Q: A tryptophan juts from a helix at this site on the target, an N-acetyltransferase domain-containing protein from Hyphomicrobiales. How does the 63-residue minibinder meet it?

Target sequence: MISKRPAIETDKPFLVWLEEACMREYAVALWGSWSPHLNARNSIDDCQIIANDGHDVGCVTVEKHSDHLWLDELFIEPAFQRRGIGSKILWSVIADAEGLETPLRLSVLTTNPALDFYLRHGFRIHQETAERQYLVRQCDPAAIRVVTQL

Starting binder: VDFIALFQQLLNARPDERERILDALPISAEQQRRLLEKAEEFSEFGRGGFQDNEILKIARLSQ

A: Every structure and effect on binding here is computed, not measured. The tryptophan is target Trp31, and Gln51, Asn53, Glu54 and Lys57 of binder helix 4 rest against it. Binder helix 3 lies along target Glu131, Arg132 and Tyr134. Each trial mutates the best binder so far, called the reference, and is compared with it.

Q: Is G46T in the loop between those helices, with D52N in helix 4, a gain or a loss for binding?

A: Seemingly a loss, by prediction. Binder Gly46 grazes target Trp70 and Asp52 rests on target His37, but the variant cannot be placed reliably. Threonine may restrict the loop, though either mutation could be responsible.

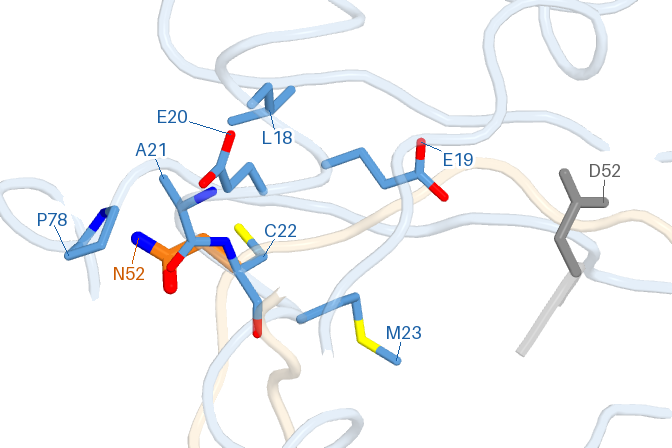
D52N overlaid on the earlier pose near target Glu19 and Met23, with the old side chain gray, the new one orange and target residues blue. The close-ups each come from a single predicted structure, whose polar contacts are dashed; a bond that most other predictions lack is treated as absent in the text.

Q: Would F42L, in helix 3, bind weaker than the reference, or stronger?

A: Probably neither; the predictions are roughly equal, so the reference stays. Phenylalanine lies against target Arg132, while the smaller leucine only brushes it and Tyr134. New contacts may compensate: binder Arg47 forms a salt bridge with target Glu63, and binder Glu54 meets target Glu131.

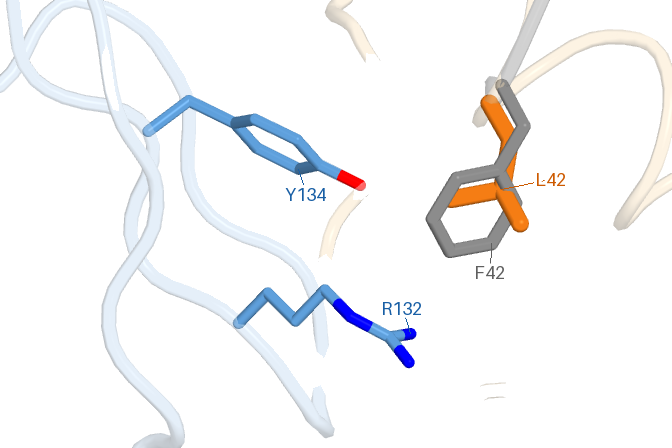
F42L beside target Arg132 and Tyr134.

Q: Quick check on K38Q in helix 3 with Q51T, N53Y and K57L in helix 4: gain, loss, or wash?

A: A predicted loss. In the reference, binder Lys38 pairs with target Glu131 and the other three touch target Trp31, with Asn53 also reaching target Trp34 and Ser35. The variant has no dependable pose. Lost charge or crowding by tyrosine could contribute.

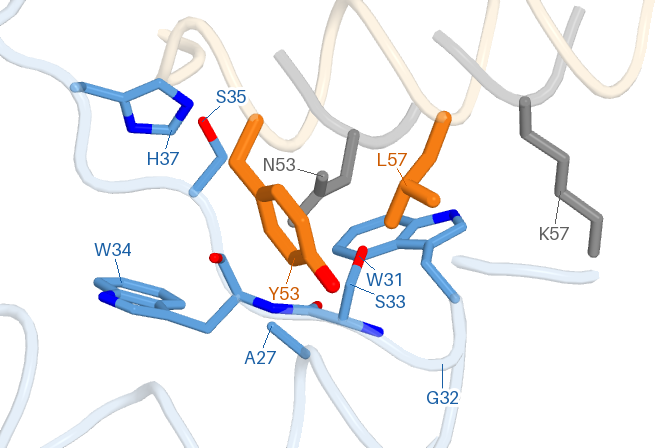
N53Y and K57L overlaid on the earlier pose near target Trp31, Trp34 and Ser35.

Q: In your view, is E54T in helix 4 a gain or a loss?

A: Seemingly neither; a computed wash, and it is not kept. Binder Glu54 lies on target Trp31 and forms a salt bridge with target Arg132. With the short, neutral threonine, the binder sits differently and this position only skims target Glu20, so the tie says little about what glutamate contributes in the original arrangement.

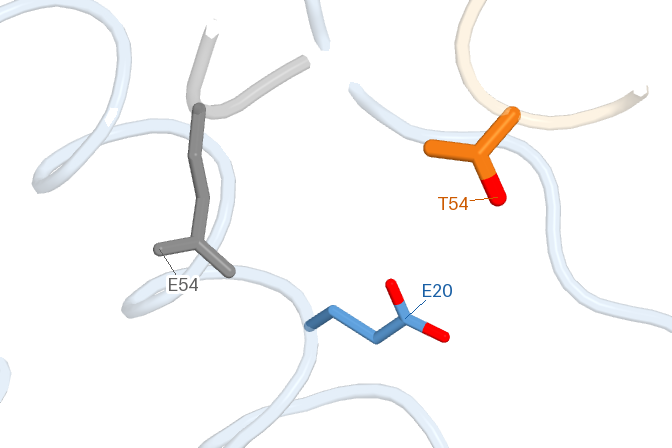
E54T near target Glu20, with the old binder overlaid on the new pose.

Q: Would E41W, in helix 3, bind weaker or stronger?

A: Weaker, the prediction suggests. Binder Glu41 leans on target Tyr134 and hydrogen-bonds to it, and with tryptophan the placement becomes uncertain. The bulky ring probably cannot replace glutamate as a hydrogen-bond acceptor.

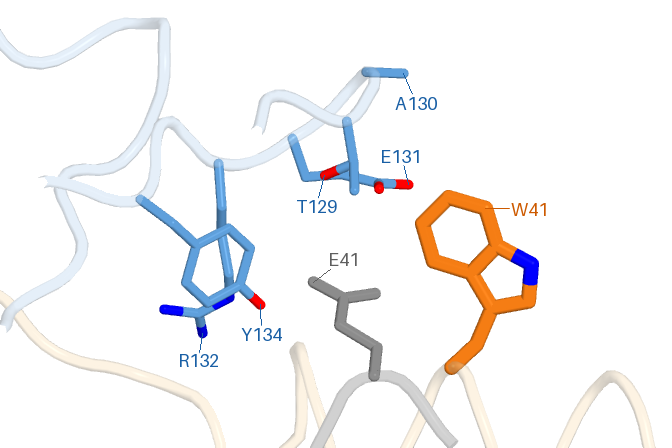
E41W overlaid on the earlier pose near target Thr129, Glu131 and Tyr134.

Q: And Q8N in helix 1: gain, loss, or wash?

A: A predicted gain, and this becomes the reference. Neither glutamine nor the shorter asparagine keeps a steady contact with the target, so the contacts do not explain it.

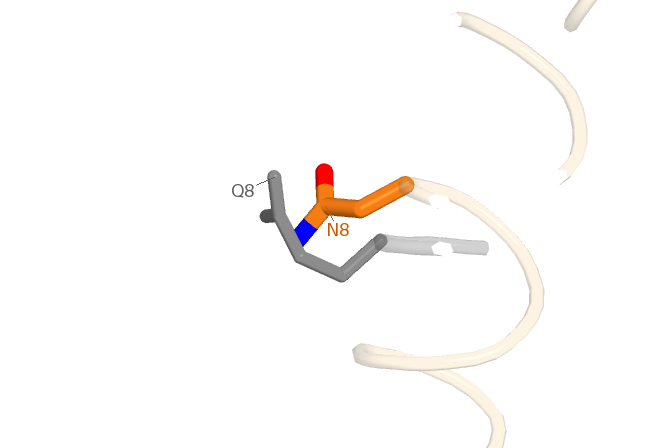
Q8N, with no target residue close enough to be drawn.

Q: Do you see F45Y, in helix 3, as a gain or a loss?

A: Seemingly a wash in the model, so phenylalanine stays. Binder Phe45 rests on target Gln127 and Tyr134, and its backbone hydrogen-bonds to target Arg105. Tyrosine keeps the ring contacts, adds target His126, and hydrogen-bonds to Gln127 in place of Arg105, perhaps an even trade.

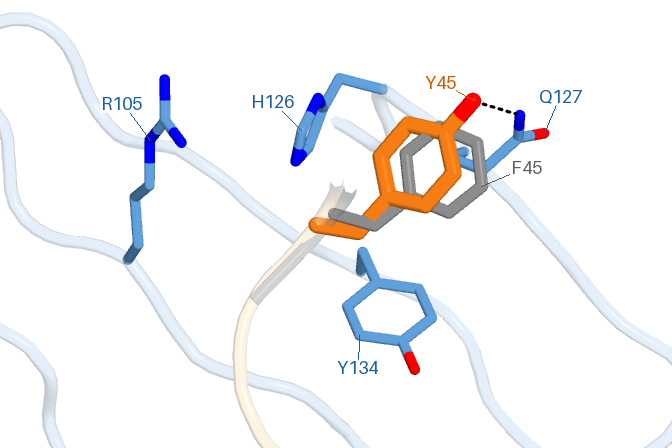
F45Y among target Arg105, His126, Gln127 and Tyr134.

Q: Would E54W with K57W, both in helix 4, bind weaker than the reference, or stronger?

A: Far weaker, by prediction. Both original residues touch target Trp31, and binder Glu54 pairs with target Arg132, though it also lies near the like-charged target Glu131. The variant finds no convincing placement. Two large rings may crowd Trp31, and neither can supply the salt bridge.

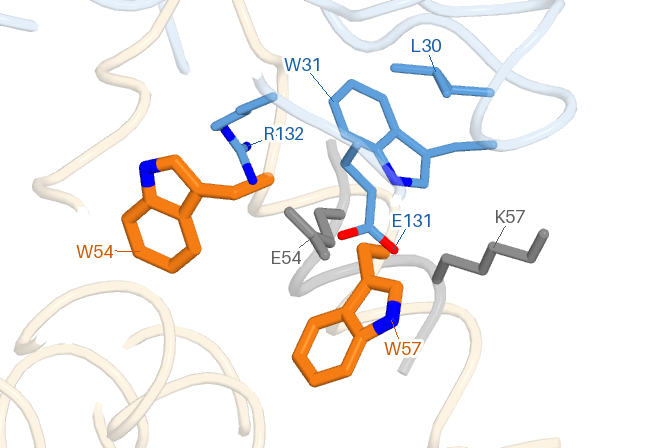
E54W and K57W overlaid on the earlier pose near target Trp31, Glu131 and Arg132.

Q: Quick check on R47I in the loop: gain, loss, or wash?

A: A large predicted loss. In this reference, binder Arg47 forms salt bridges with target Glu63 and Asp72. Isoleucine carries no charge, and the pose becomes unreliable, suggesting that this particular design leans on those pairings.

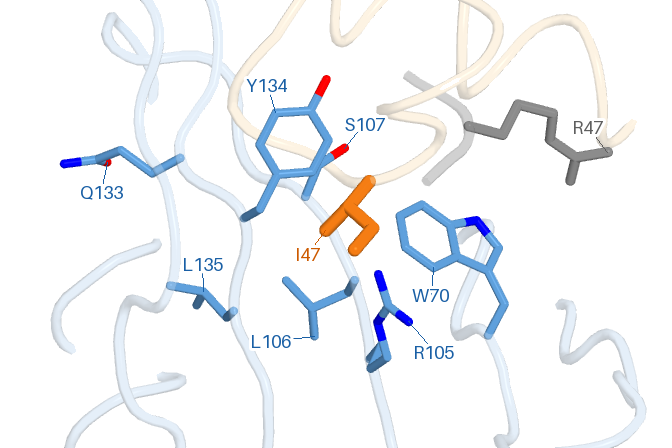
R47I overlaid on the earlier pose near target Trp70, Arg105 and Tyr134.

Q: Is F50G in the loop, with D52V in helix 4, a gain or a loss?

A: Seemingly a large gain, as computed, and both mutations enter the reference. Binder Phe50 sits among target Glu19, Met23, Trp31, Trp34, Phe75 and Leu109, whereas glycine just grazes Met23, Trp31 and Arg132. Binder Asp52 brushes target Leu38 and Asn39; valine brushes Ser35, Pro36, His37 and Ala40. Shedding so much packing does not obviously explain a gain. A more flexible loop may settle better, since the backbone of binder Arg47 now hydrogen-bonds to target Trp70, but neither mutation can be credited alone.

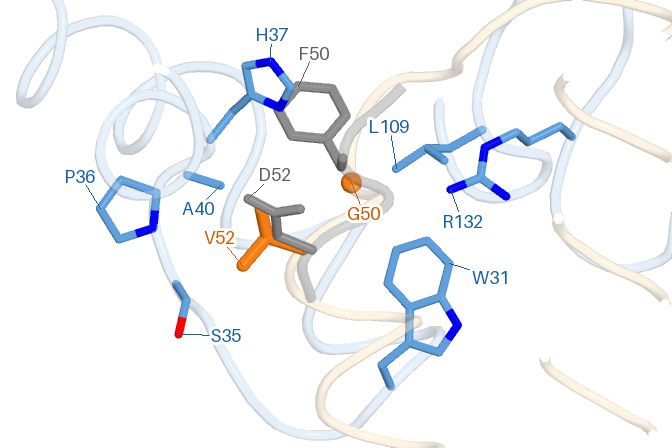
F50G and D52V near target Trp31, His37 and Arg132.

Q: Would E41R in helix 3, with Q51D, N53L and E54K in helix 4, bind weaker or stronger?

A: Far weaker is the expectation, with no trustworthy pose. In the reference, binder Glu41 hydrogen-bonds to target Tyr134, Gln51 rests on target His37, Asn53 hydrogen-bonds to the backbone of target Ser35, and Glu54 pairs with target Arg132. Leucine's side chain cannot hydrogen-bond, and the new positive charges may repel Arg132.

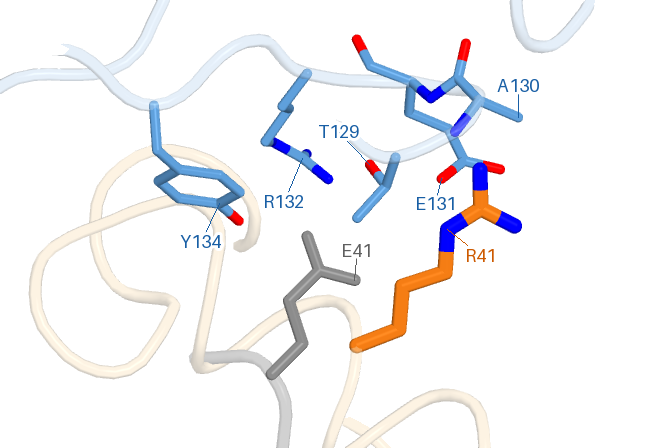
E41R overlaid on the earlier pose near target Glu131, Arg132 and Tyr134.

Q: G46K in the loop: gain, loss, or wash?

A: A large modelled loss. Binder Gly46 lightly touches target Trp70 and Tyr134, and the lysine variant cannot be positioned with confidence. The earlier trial with threonine here also lost, so this turn may need glycine's small size or backbone freedom.

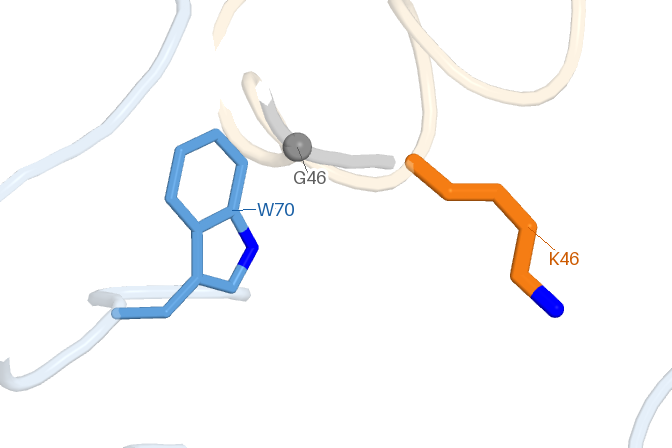
G46K overlaid on the earlier pose beside target Trp70.

Q: Would you call E40A in helix 3, with R47I in the loop, a gain or a loss?

A: Seemingly a large loss, by prediction. Binder Glu40 has no lasting target contact, while Arg47 bonds through its backbone to target Trp70. The variant's placement is uncertain. Isoleucine also has a backbone to offer, so its branched shape may disturb this loop, though E40A could contribute.

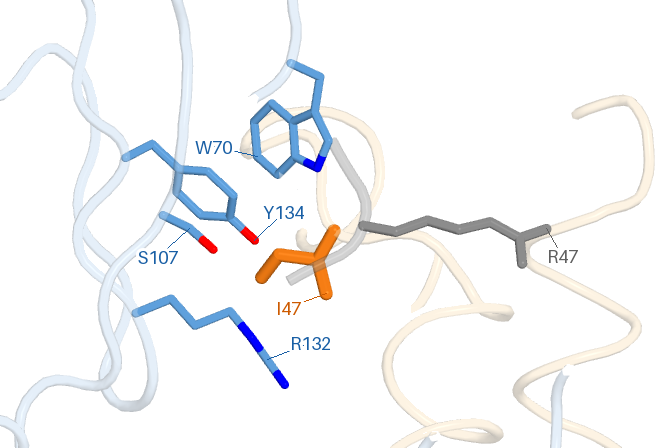
R47I overlaid on the earlier pose near target Trp70, Ser107 and Tyr134.

Q: Would N8Q in helix 1, with E54Q, L56A and R60W in helix 4, bind weaker or stronger?

A: Much weaker, the model indicates, and no clear pose emerges. Binder Asn8 has no steady partner and Leu56 only skims target Ser35. Binder Glu54 pairs with target Arg132, and Arg60 hydrogen-bonds to target Ser33 and the Trp31 backbone. Losing those polar links may hurt, as may undoing the earlier gain at position 8.

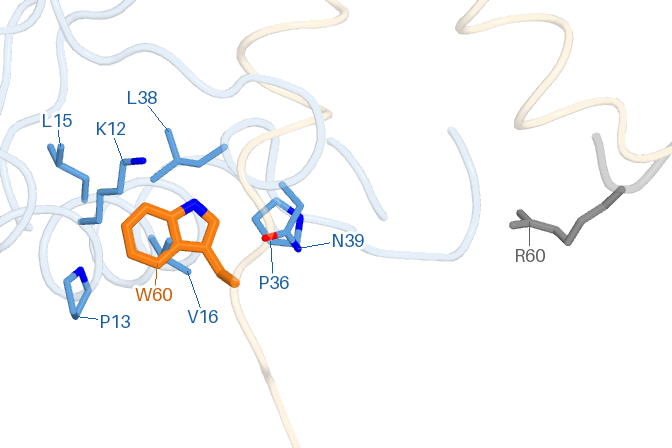
R60W overlaid on the earlier pose near target Pro36, Leu38 and Asn39.

Q: Quick check on I4T in helix 1, F45K in helix 3, G50Y in the loop and E54D in helix 4: gain, loss, or wash?

A: A large predicted loss, without a reliable placement. Binder Ile4 grazes target Ala40, Phe45 lies on target His126, Gln127 and Tyr134, and Gly50 and Glu54 both meet target Trp31 and Arg132. Lysine removes a ring, tyrosine returns bulk to the loop, and aspartate may fall short of Arg132. Any of these could matter.

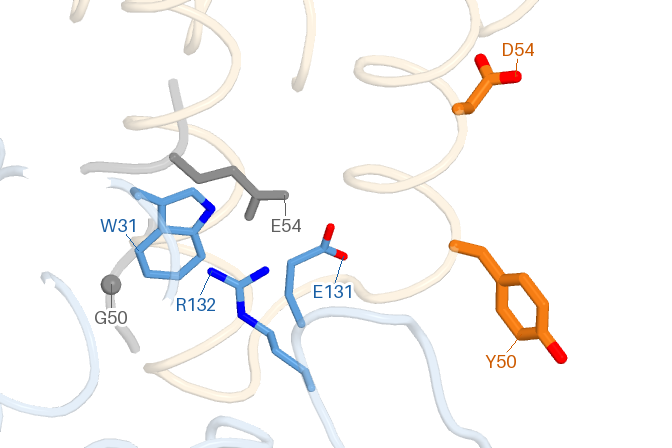
G50Y and E54D overlaid on the earlier pose near target Trp31, Glu131 and Arg132.

Q: Is N12D in helix 1, with F45Y in helix 3, R47I in the loop and K57A in helix 4, a gain or a loss?

A: Seemingly a gain, as computed, and all four join the reference. Binder position 12 has no steady target contact either way. Binder Tyr45 keeps phenylalanine's contacts, Ala57 still rests on target Trp31, and Ile47 merely brushes target Trp70 and Asp72, without arginine's backbone bond. These contacts do not explain the gain. R47I featured in two large losses, so its effect appears to depend on the mutations around it.

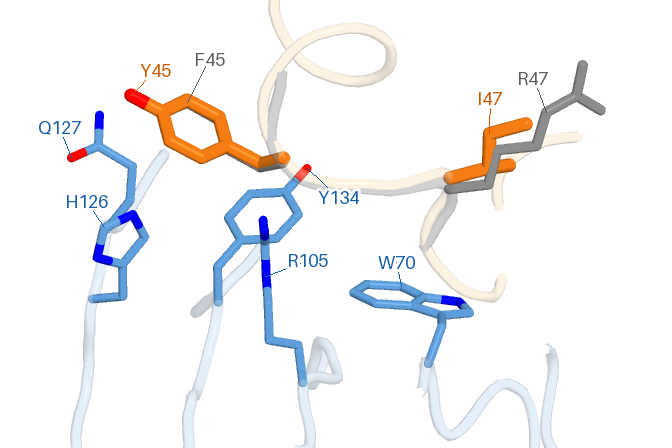
F45Y and R47I near target Trp70, Arg105, His126 and Tyr134.

Q: Would R34E in helix 3, G49E in the loop, and N53F and L56Y in helix 4 bind weaker or stronger?

A: Far weaker, by prediction. Binder Arg34 pairs with target Glu131, while glutamate there finds no partner. The backbone bond from binder position 49 moves from target Arg132 to Glu63. Binder Phe53 keeps target Trp31 and Trp34 and adds Glu19 and Met23, but lacks asparagine's bond to target Ser35, on which binder Tyr56 now rests. The binder shifts, gaining contacts with target His68, Trp70 and Asp72 but losing hydrogen bonds to target Arg105 and Trp31. The new contacts apparently cannot make up for the old.

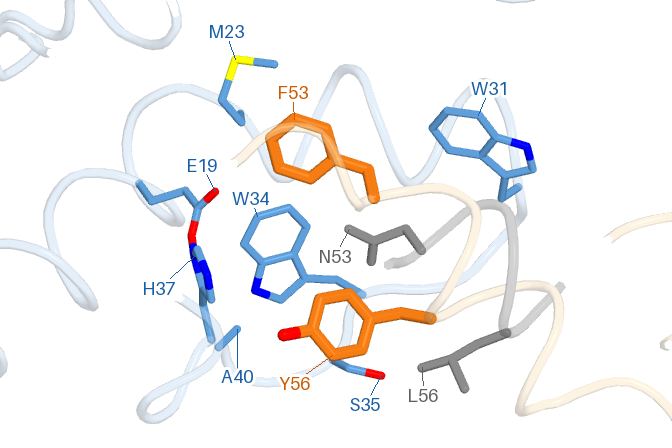
N53F and L56Y near target Met23, Trp31, Trp34 and Ser35.

Q: Which design is best overall?

A: The one carrying Q8N, N12D, F45Y, R47I, F50G, D52V and K57A. It is predicted to bind far better than the start, with a confidently modelled interface.

Final binder: VDFIALFNQLLDARPDERERILDALPISAEQQRRLLEKAEEFSEYGIGGGQVNEILAIARLSQ

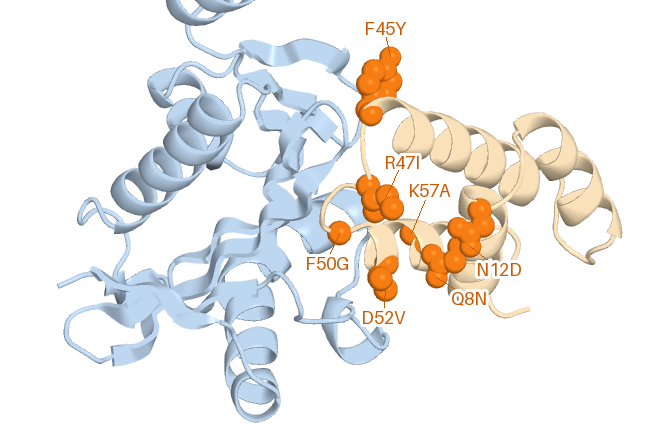
The whole final complex, with the target pale blue, the binder pale orange and side chains that differ from the start as orange spheres.

Q: What does this target want from a binder?

A: The predictions favor two helices held by polar bonds around aromatic contacts. On binder helix 3, that means positive Arg34 and Lys38 for target Glu131, an acceptor at Glu41 for target Tyr134, phenylalanine or leucine at 42 beside target Arg132, and an aromatic ring at 45 over target Gln127 and Tyr134. On binder helix 4, Asn53 and Arg60 hydrogen-bond along the target stretch from Trp31 to Ser35, Glu54 links target Trp31 and Arg132, and alanine suffices at 57. They also favor glycines at binder loop positions 46, 49 and 50, the last together with Val52 against target His37.

They disfavor larger side chains at those glycines, tryptophan at 41, and bulky rings or lost hydrogen bonds around target Trp31, though much of that evidence comes from combined mutations. Isoleucine at 47 is favored only alongside N12D, F45Y and K57A.